Fitting a minibinder to a nucleoside phosphorylase domain

A protein surface that mixes aromatic and aliphatic side chains with lysines and other polar groups poses a problem of balance. A binder must shield nonpolar atoms from water while leaving polar ones either solvated or paired. The site considered here is such a surface, formed largely by helices and loops of a nucleoside phosphorylase domain-containing protein from Bacteria candidate phyla.

The target sequence is: MKILIVCATPGELKTVKSQIKSLNLKTKLQIDYLCTGMGNYAMIFALTKYLTQHAQEEFFLVNIGVCGYYTSSIPPKLLQIGRIKNLATSKELLPPLPFLFGEVASIYSSEVPMTRWNIDGEGFVDMESWGFELVADHFRFPRLLLKVPCDKVGEETLNFDRTLALSKLAQGINYQDLIQKILSRAEKSYH

The starting binder, 85 residues long, is: SSFFSNLSPEERAALAENMEIAANGGGGFDDDDSDDESDDESDEENRAAAERAVEIAMELLAEHGEFSSEEDAQEARAMFQSFFQ

Here is the predicted structure of the unmutated complex.
Amino acid sequence: MKILIVCATPGELKTVKSQIKSLNLKTKLQIDYLCTGMGNYAMIFALTKYLTQHAQEEFFLVNIGVCGYYTSSIPPKLLQIGRIKNLATSKELLPPLPFLFGEVASIYSSEVPMTRWNIDGEGFVDMESWGFELVADHFRFPRLLLKVPCDKVGEETLNFDRTLALSKLAQGINYQDLIQKILSRAEKSYH
Amino acid sequence: SSFFSNLSPEERAALAENMEIAANGGGGFDDDDSDDESDDESDEENRAAAERAVEIAMELLAEHGEFSSEEDAQEARAMFQSFFQ
Repeated sequence: MKILIVCATPGELKTVKSQIKSLNLKTKLQIDYLCTGMGNYAMIFALTKYLTQHAQEEFFLVNIGVCGYYTSSIPPKLLQIGRIKNLATSKELLPPLPFLFGEVASIYSSEVPMTRWNIDGEGFVDMESWGFELVADHFRFPRLLLKVPCDKVGEETLNFDRTLALSKLAQGINYQDLIQKILSRAEKSYH
Repeated sequence: SSFFSNLSPEERAALAENMEIAANGGGGFDDDDSDDESDDESDEENRAAAERAVEIAMELLAEHGEFSSEEDAQEARAMFQSFFQ
């Protein structure tokens, strides 16, 4: 079994890769990294291509990235996604929860950046979780979707601070605990 | 309505920009020194994987009711195919 870390942007991937490479892992674990590009279509194409090129391998897939938020209070540092609503089609996907790792949340997924919150109520938004889940479910791989809220939809999105967002991504996830929980789940599944 | 019929002009422009990123194999803006970056696989293998990826992507979108017309499906196929000229 390999772990595949899937990020939309080079900055996200570099940040996550740096955090994981700095860990003192006691096992010889194979971790692959994929940058897909922003958007659900880019995610669908790039992830499908990668998985078909590696059709003989078993994966645990991890989508990691930042997201926008619109909440009255300070958002959680980390979300684990359990429900995705495609903003364009209103279709929903329900990712599995292989183990609890973050605050379980729903997310809206949009092909384009959302700069104004025109949805009733509070929530979160990203640009790739729909595409990731669609592909991951088709290939029937175990997976985890992790999003770190970084910009309040509105002025922060219009004045997006990439450095701050990547800092929140680096600090919002306990990468040692993440890898250990993935390995623990894999051992349990063989029993 | 279909995914494409719901897109504003601004959303279509952003989608076109995302297509450029995906056409570079999903990693064309990596500015650091990547010593384990992708090799130049044979053009045949890369094309075959990309073509299979388009077919699977089209099936996934159709299964989830993303196309309200054949024209929507043809537009989506053309978009995916643009990722691997």

All structures and binding effects described here are computed estimates, and experiments would be needed to confirm them. Each variant adds mutations to the best design so far, and every mutation is in the binder.

The first variant, L60→A/E66→Q/F80→Q, comes out far behind the starting design in the prediction. In the starting binder, L60 on helix 4 lies against target L134, V135 and H138, and F80 on helix 5 meets target Y41 and F45. Loop residue E66 only grazes the target. The variant cannot be placed reliably, so its contacts are unknown. Shortening the leucine and making the phenylalanine polar probably removes hydrophobic packing, but the effects cannot be separated.

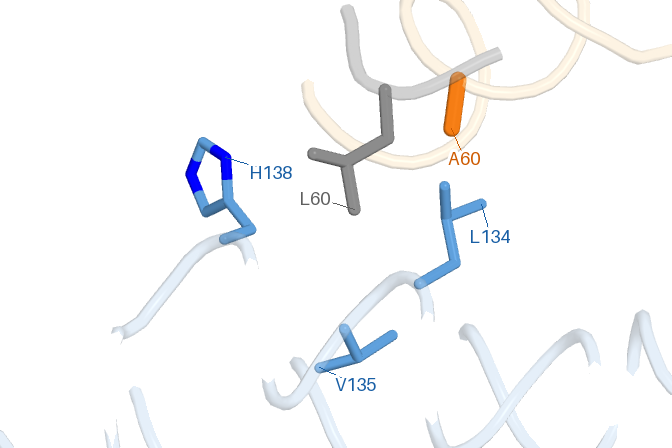
L60→A beside target L134, V135 and H138, with the old side chain in gray, the new one in orange and target residues in blue. Dashes in these pictures mark polar contacts in a single prediction; some don't hold up in repeat predictions, and the text doesn't count them.

With D32→R/L60→Y/F80→S, predicted binding is much weaker. Binder D32, on helix 3, has no persistent contact to lose, and again no dependable complex emerges. Tyrosine may be too bulky for the space that L60 fills, while serine cannot cover aromatic rings as F80 does. The starting design is retained.

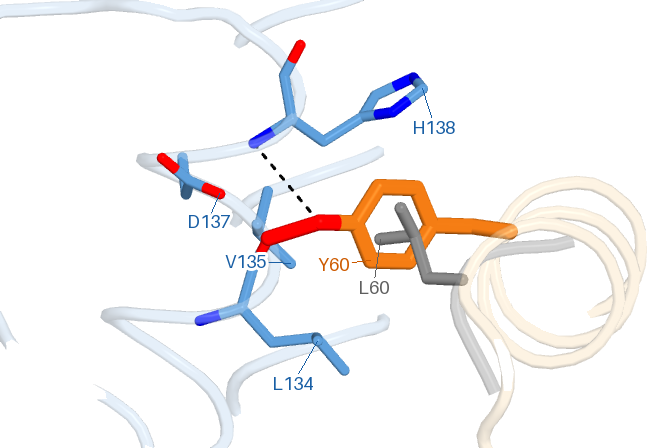
L60→Y with target L134, V135, D137 and H138.

F4→L/G27→V improves predicted binding. On binder helix 1, F4 rests on target Y41, whereas the leucine only brushes it. In a loop, G27 grazes target C35, and the valine holds no lasting contact. Meanwhile binder A76 gains packing against Y41, suggesting a better fit around that ring, although the mutated residues' own contacts do not explain the gain. Both mutations are carried forward.

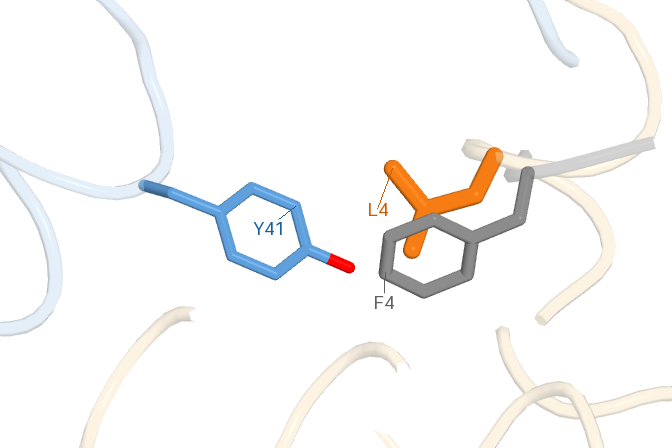
F4→L with target Y41.

Predicted binding is reduced by A14→G/F84→E, and the pair is dropped. Binder F84, in the terminal loop, lies against target F45, a contact the glutamate does not keep. Position 14 has no regular partner in either form. Losing the aromatic contact is a plausible cause, though a flexible glycine could also destabilize helix 2.

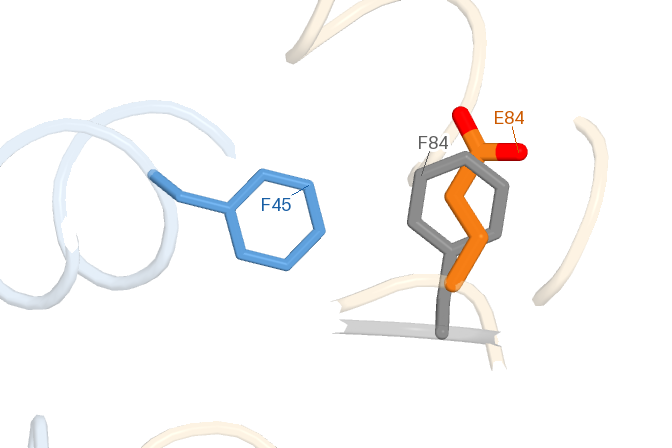
F84→E with target F45.

The variant G26→L/D32→W/I56→N falls far behind in the prediction. Binder positions 26 and 32 do not engage the target before or after. On helix 4, I56 packs against target T48, but asparagine merely skims T48 and T52. The binder shifts, and its A53 also leaves T48. A polar amide seems a poor replacement for isoleucine here, although the two new hydrophobic residues may contribute to the loss.

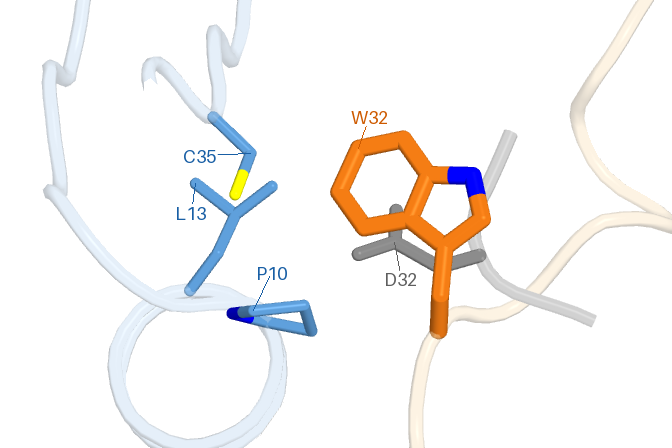
D32→W with target P10, L13 and C35.

D36→H/A49→E/R52→Y leaves predicted binding essentially unchanged. On binder helix 4, E49 keeps the alanine's contact with target Q53 and adds a hydrogen bond, while Y52 lies on target T52 as the arginine did. Binder position 36 remains unengaged. The binder shifts, however, and its L60 loses target L134. The changes may cancel, or the hydrogen bond may be worth little because it competes with water. The variant is not adopted.

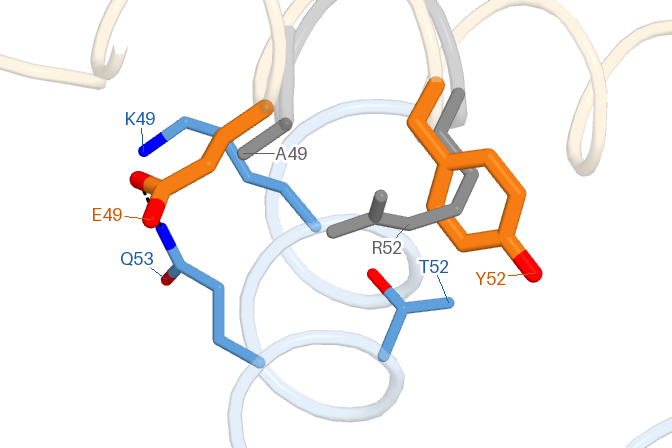
A49→E/R52→Y with target K49, T52 and Q53.

For D31→F/I56→M/L61→F, predicted binding is far weaker. In the best design so far, I56 contacts target T48, L61 on the same helix contacts target Y41 and W130, and D31 has no stable partner. No reliable arrangement is found for the variant. Both helix 4 replacements remain hydrophobic, so shape may matter as well as polarity, though an effect of the new F31 cannot be excluded.

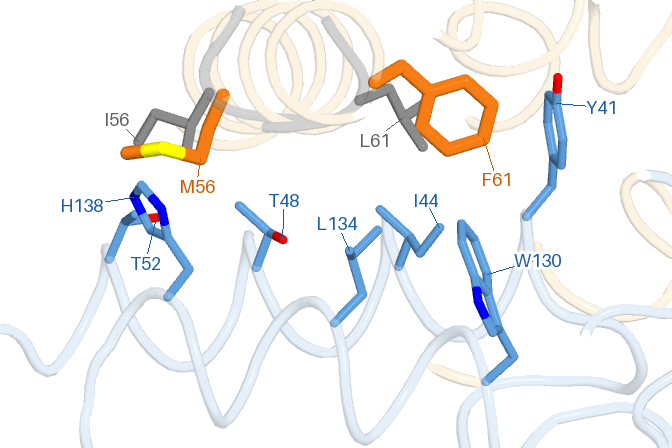
L61→F and I56→M with target Y41, I44, T48, T52, W130, L134 and H138.

F3→L/D31→E/F80→A greatly reduces predicted binding. On binder helix 1, leucine keeps the contacts of F3 with target A88 and E111 and adds Y41, while position 31 stays unengaged. Binder F80 spans target Y41, I44 and F45, but alanine reaches only F45. As the binder shifts, its A53 and V54 lose F45 and its A76 loses Y41. Binder M19 and A57 move onto F45, and binder D30 forms a salt bridge with target K17, without making up the difference. Removal of the large ring at position 80 is the likeliest cause.

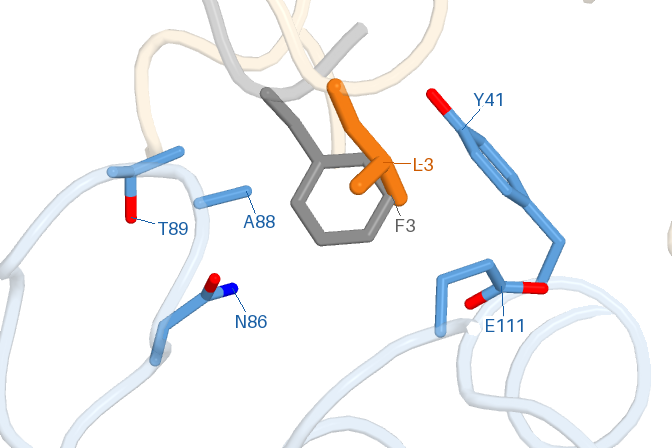
F3→L with target Y41, N86, A88, T89 and E111.

E11→A/V27→K/E41→F comes out ahead in the prediction and becomes the best design so far. Binder loop residue E41 hardly reaches target Q53, whereas phenylalanine packs against it, a reminder that a ring can lie on a polar side chain. Binder A11 retains the glutamate's contact with target V112, and K27 lightly touches target C35. The binder also shifts, bringing its A49 against target K49. The new aromatic packing is an attractive explanation, but it is not tested alone.

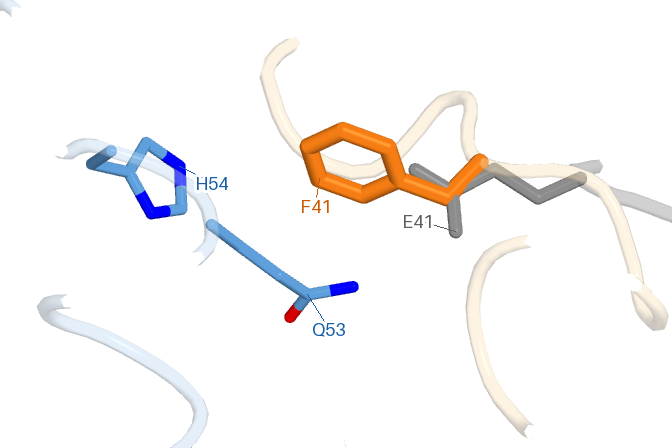
E41→F with target Q53 and H54.

With A14→M/S38→D/M79→F, predicted binding is stronger. On binder helix 2, A14 scarcely reaches target P113, and the longer methionine settles against its nonpolar ring. Binder position 38 remains without a partner, and F79 gives up the contact M79 made with target Y41. In the shifted complex, binder L15 gains target Y41 and M19 gains target A42 and F45, while binder A49 and A50 lose target K49 and A50 also loses F45. Closer packing of helix 2 appears to outweigh these losses. All three mutations are kept.

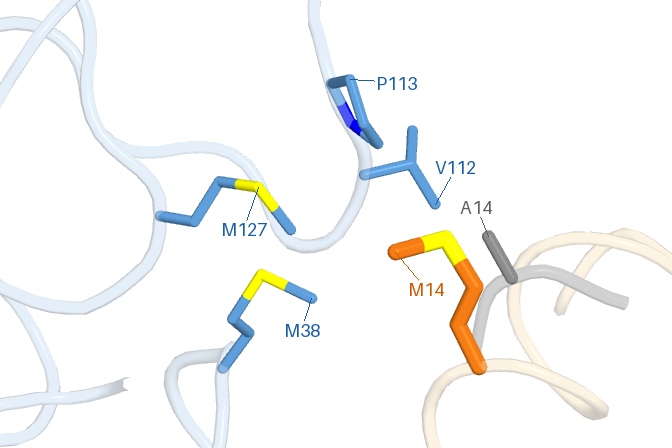
A14→M with target M38, V112, P113 and M127.

After A22→L/F29→S/D30→E, predicted binding is about the same. Binder A22 makes a backbone hydrogen bond with target T36 and sits against A42 and A46; leucine trades these for target F45. In the binder's loop, serine loses the packing of F29 on target P10, L13 and C35, and E30 loses a faint contact with target K17. As the binder moves, its M14 leaves target P113 and its N18 packs against target A42 in place of G37 and M38. Binder E10 gains target V112, and N46 hydrogen bonds to target K49. Gains seem to balance losses, and the mutations are set aside.

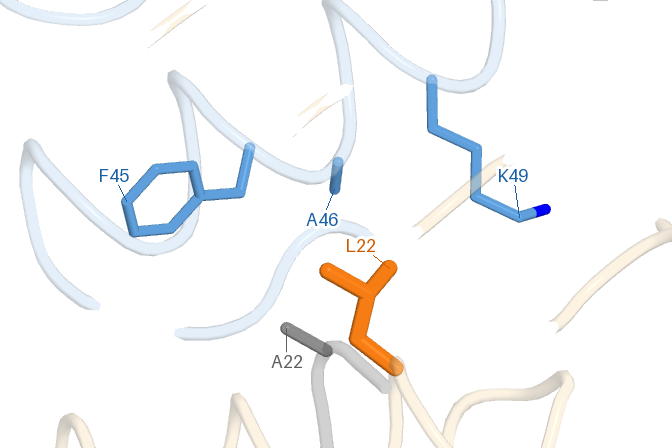
A22→L with target F45, A46 and K49, the old binder superimposed on the new pose.

D33→N/A57→S/F80→I weakens predicted binding. Binder D33, on helix 3, forms salt bridges with target K17 and K21, which neutral asparagine cannot make. On helix 4, A57 packs against target F45, while the more polar serine only skims I44, F45 and T48. Binder I80 keeps F45 but loses target Y41. New packing by binder A50, A53 and L61 does not compensate. Any of the three mutations could be responsible.

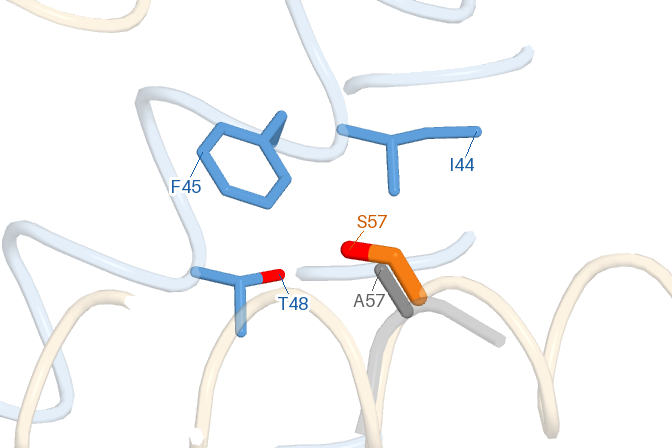
A57→S with target I44, F45 and T48.

The pair A11→Q/D33→E comes out level in the prediction and is not kept. On binder helix 2, glutamine turns the alanine's marginal contact with target V112 into packing. Binder E33 retains the negative charge but loses the salt bridges to target K17 and K21. Either the effects offset each other or those bridges contribute little, which would point to positions 57 and 80 in the preceding variant.

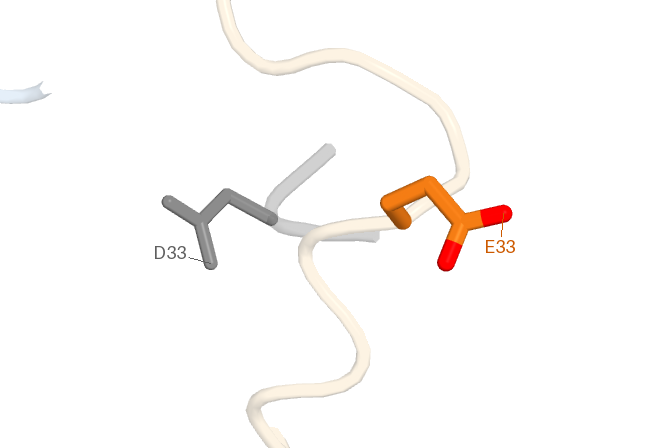
D33→E, with the old binder superimposed on the new pose and no target residue near enough to be drawn.

A11→Q/D32→E/N46→Q makes no appreciable difference to predicted binding. Binder Q11 again lies against target V112, and position 32 stays unengaged. On helix 4, N46 hydrogen bonds to target Q53, whereas the longer glutamine only brushes K49 and Q53. Binder D35 gains a salt bridge with target K21. These polar contacts appear exchangeable, and the best design so far stands.

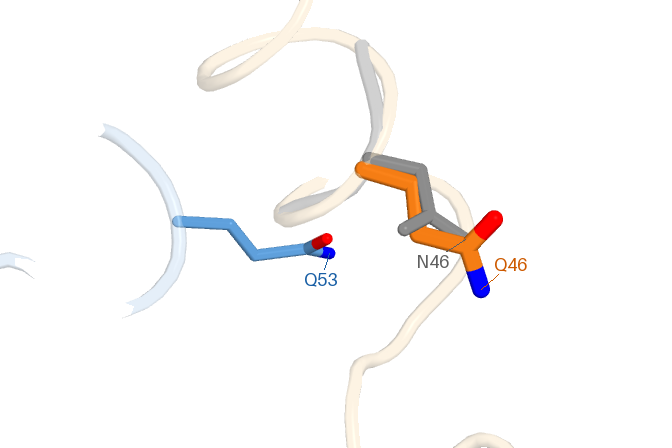
N46→Q with target Q53.

With G26→W/F29→I/E66→N, all in binder loops, predicted binding is effectively unchanged. Tryptophan reaches target P10, where glycine only grazed C35, while isoleucine loses the contacts of F29 with target P10, L13 and C35. One ring may partly substitute for the other. Binder N66 preserves the glutamate's hydrogen bond to target Y41 but not its packing. Elsewhere, binder L61 gains target I44, and H64 loses a backbone hydrogen bond to target K91. The variant is not adopted.

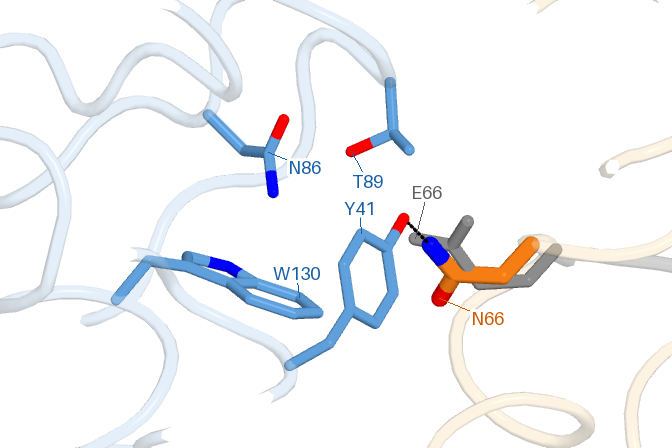
E66→N with target Y41, N86, T89 and W130.

The best design overall therefore carries F4→L/E11→A/A14→M/G27→K/S38→D/E41→F/M79→F. Its interface is modelled with confidence, and its predicted binding is much stronger than that of the starting design.

Its sequence is: SSFLSNLSPEARAMLAENMEIAANGGKGFDDDDSDDEDDDFSDEENRAAAERAVEIAMELLAEHGEFSSEEDAQEARAFFQSFFQ

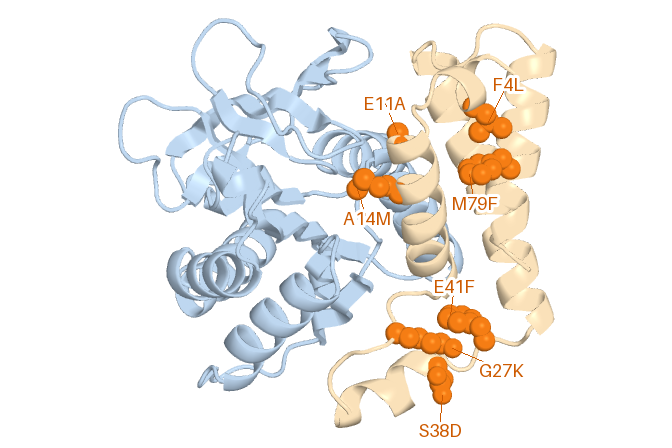
The whole final complex, with the target in pale blue, the binder in pale orange and side chains that differ from the start as orange spheres.

The predictions favor a binder that surrounds target Y41 and F45 with nonpolar side chains, here F3, L15, M19, V54, A57, L61, F80 and F84. Phenylalanine appears preferable at binder positions 80 and 84. Branched aliphatic residues appear to suit positions 56 and 60, which cover target T48, L134, V135 and H138. Around this core, the favored design places a long nonpolar residue at binder position 14 against target P113 and an aromatic one at position 41 against target Q53 and H54. Each preference is inferred from mutations made in combination.

The predictions argue against shrinking F80, placing polar residues at binder positions 56, 57, 80 or 84, and replacing L60 with alanine or either L60 or L61 with an aromatic ring. The packing of binder F29 and the outlying hydrogen bonds and salt bridges can be traded for other contacts at little predicted cost, provided the target's aromatic patch stays closely covered.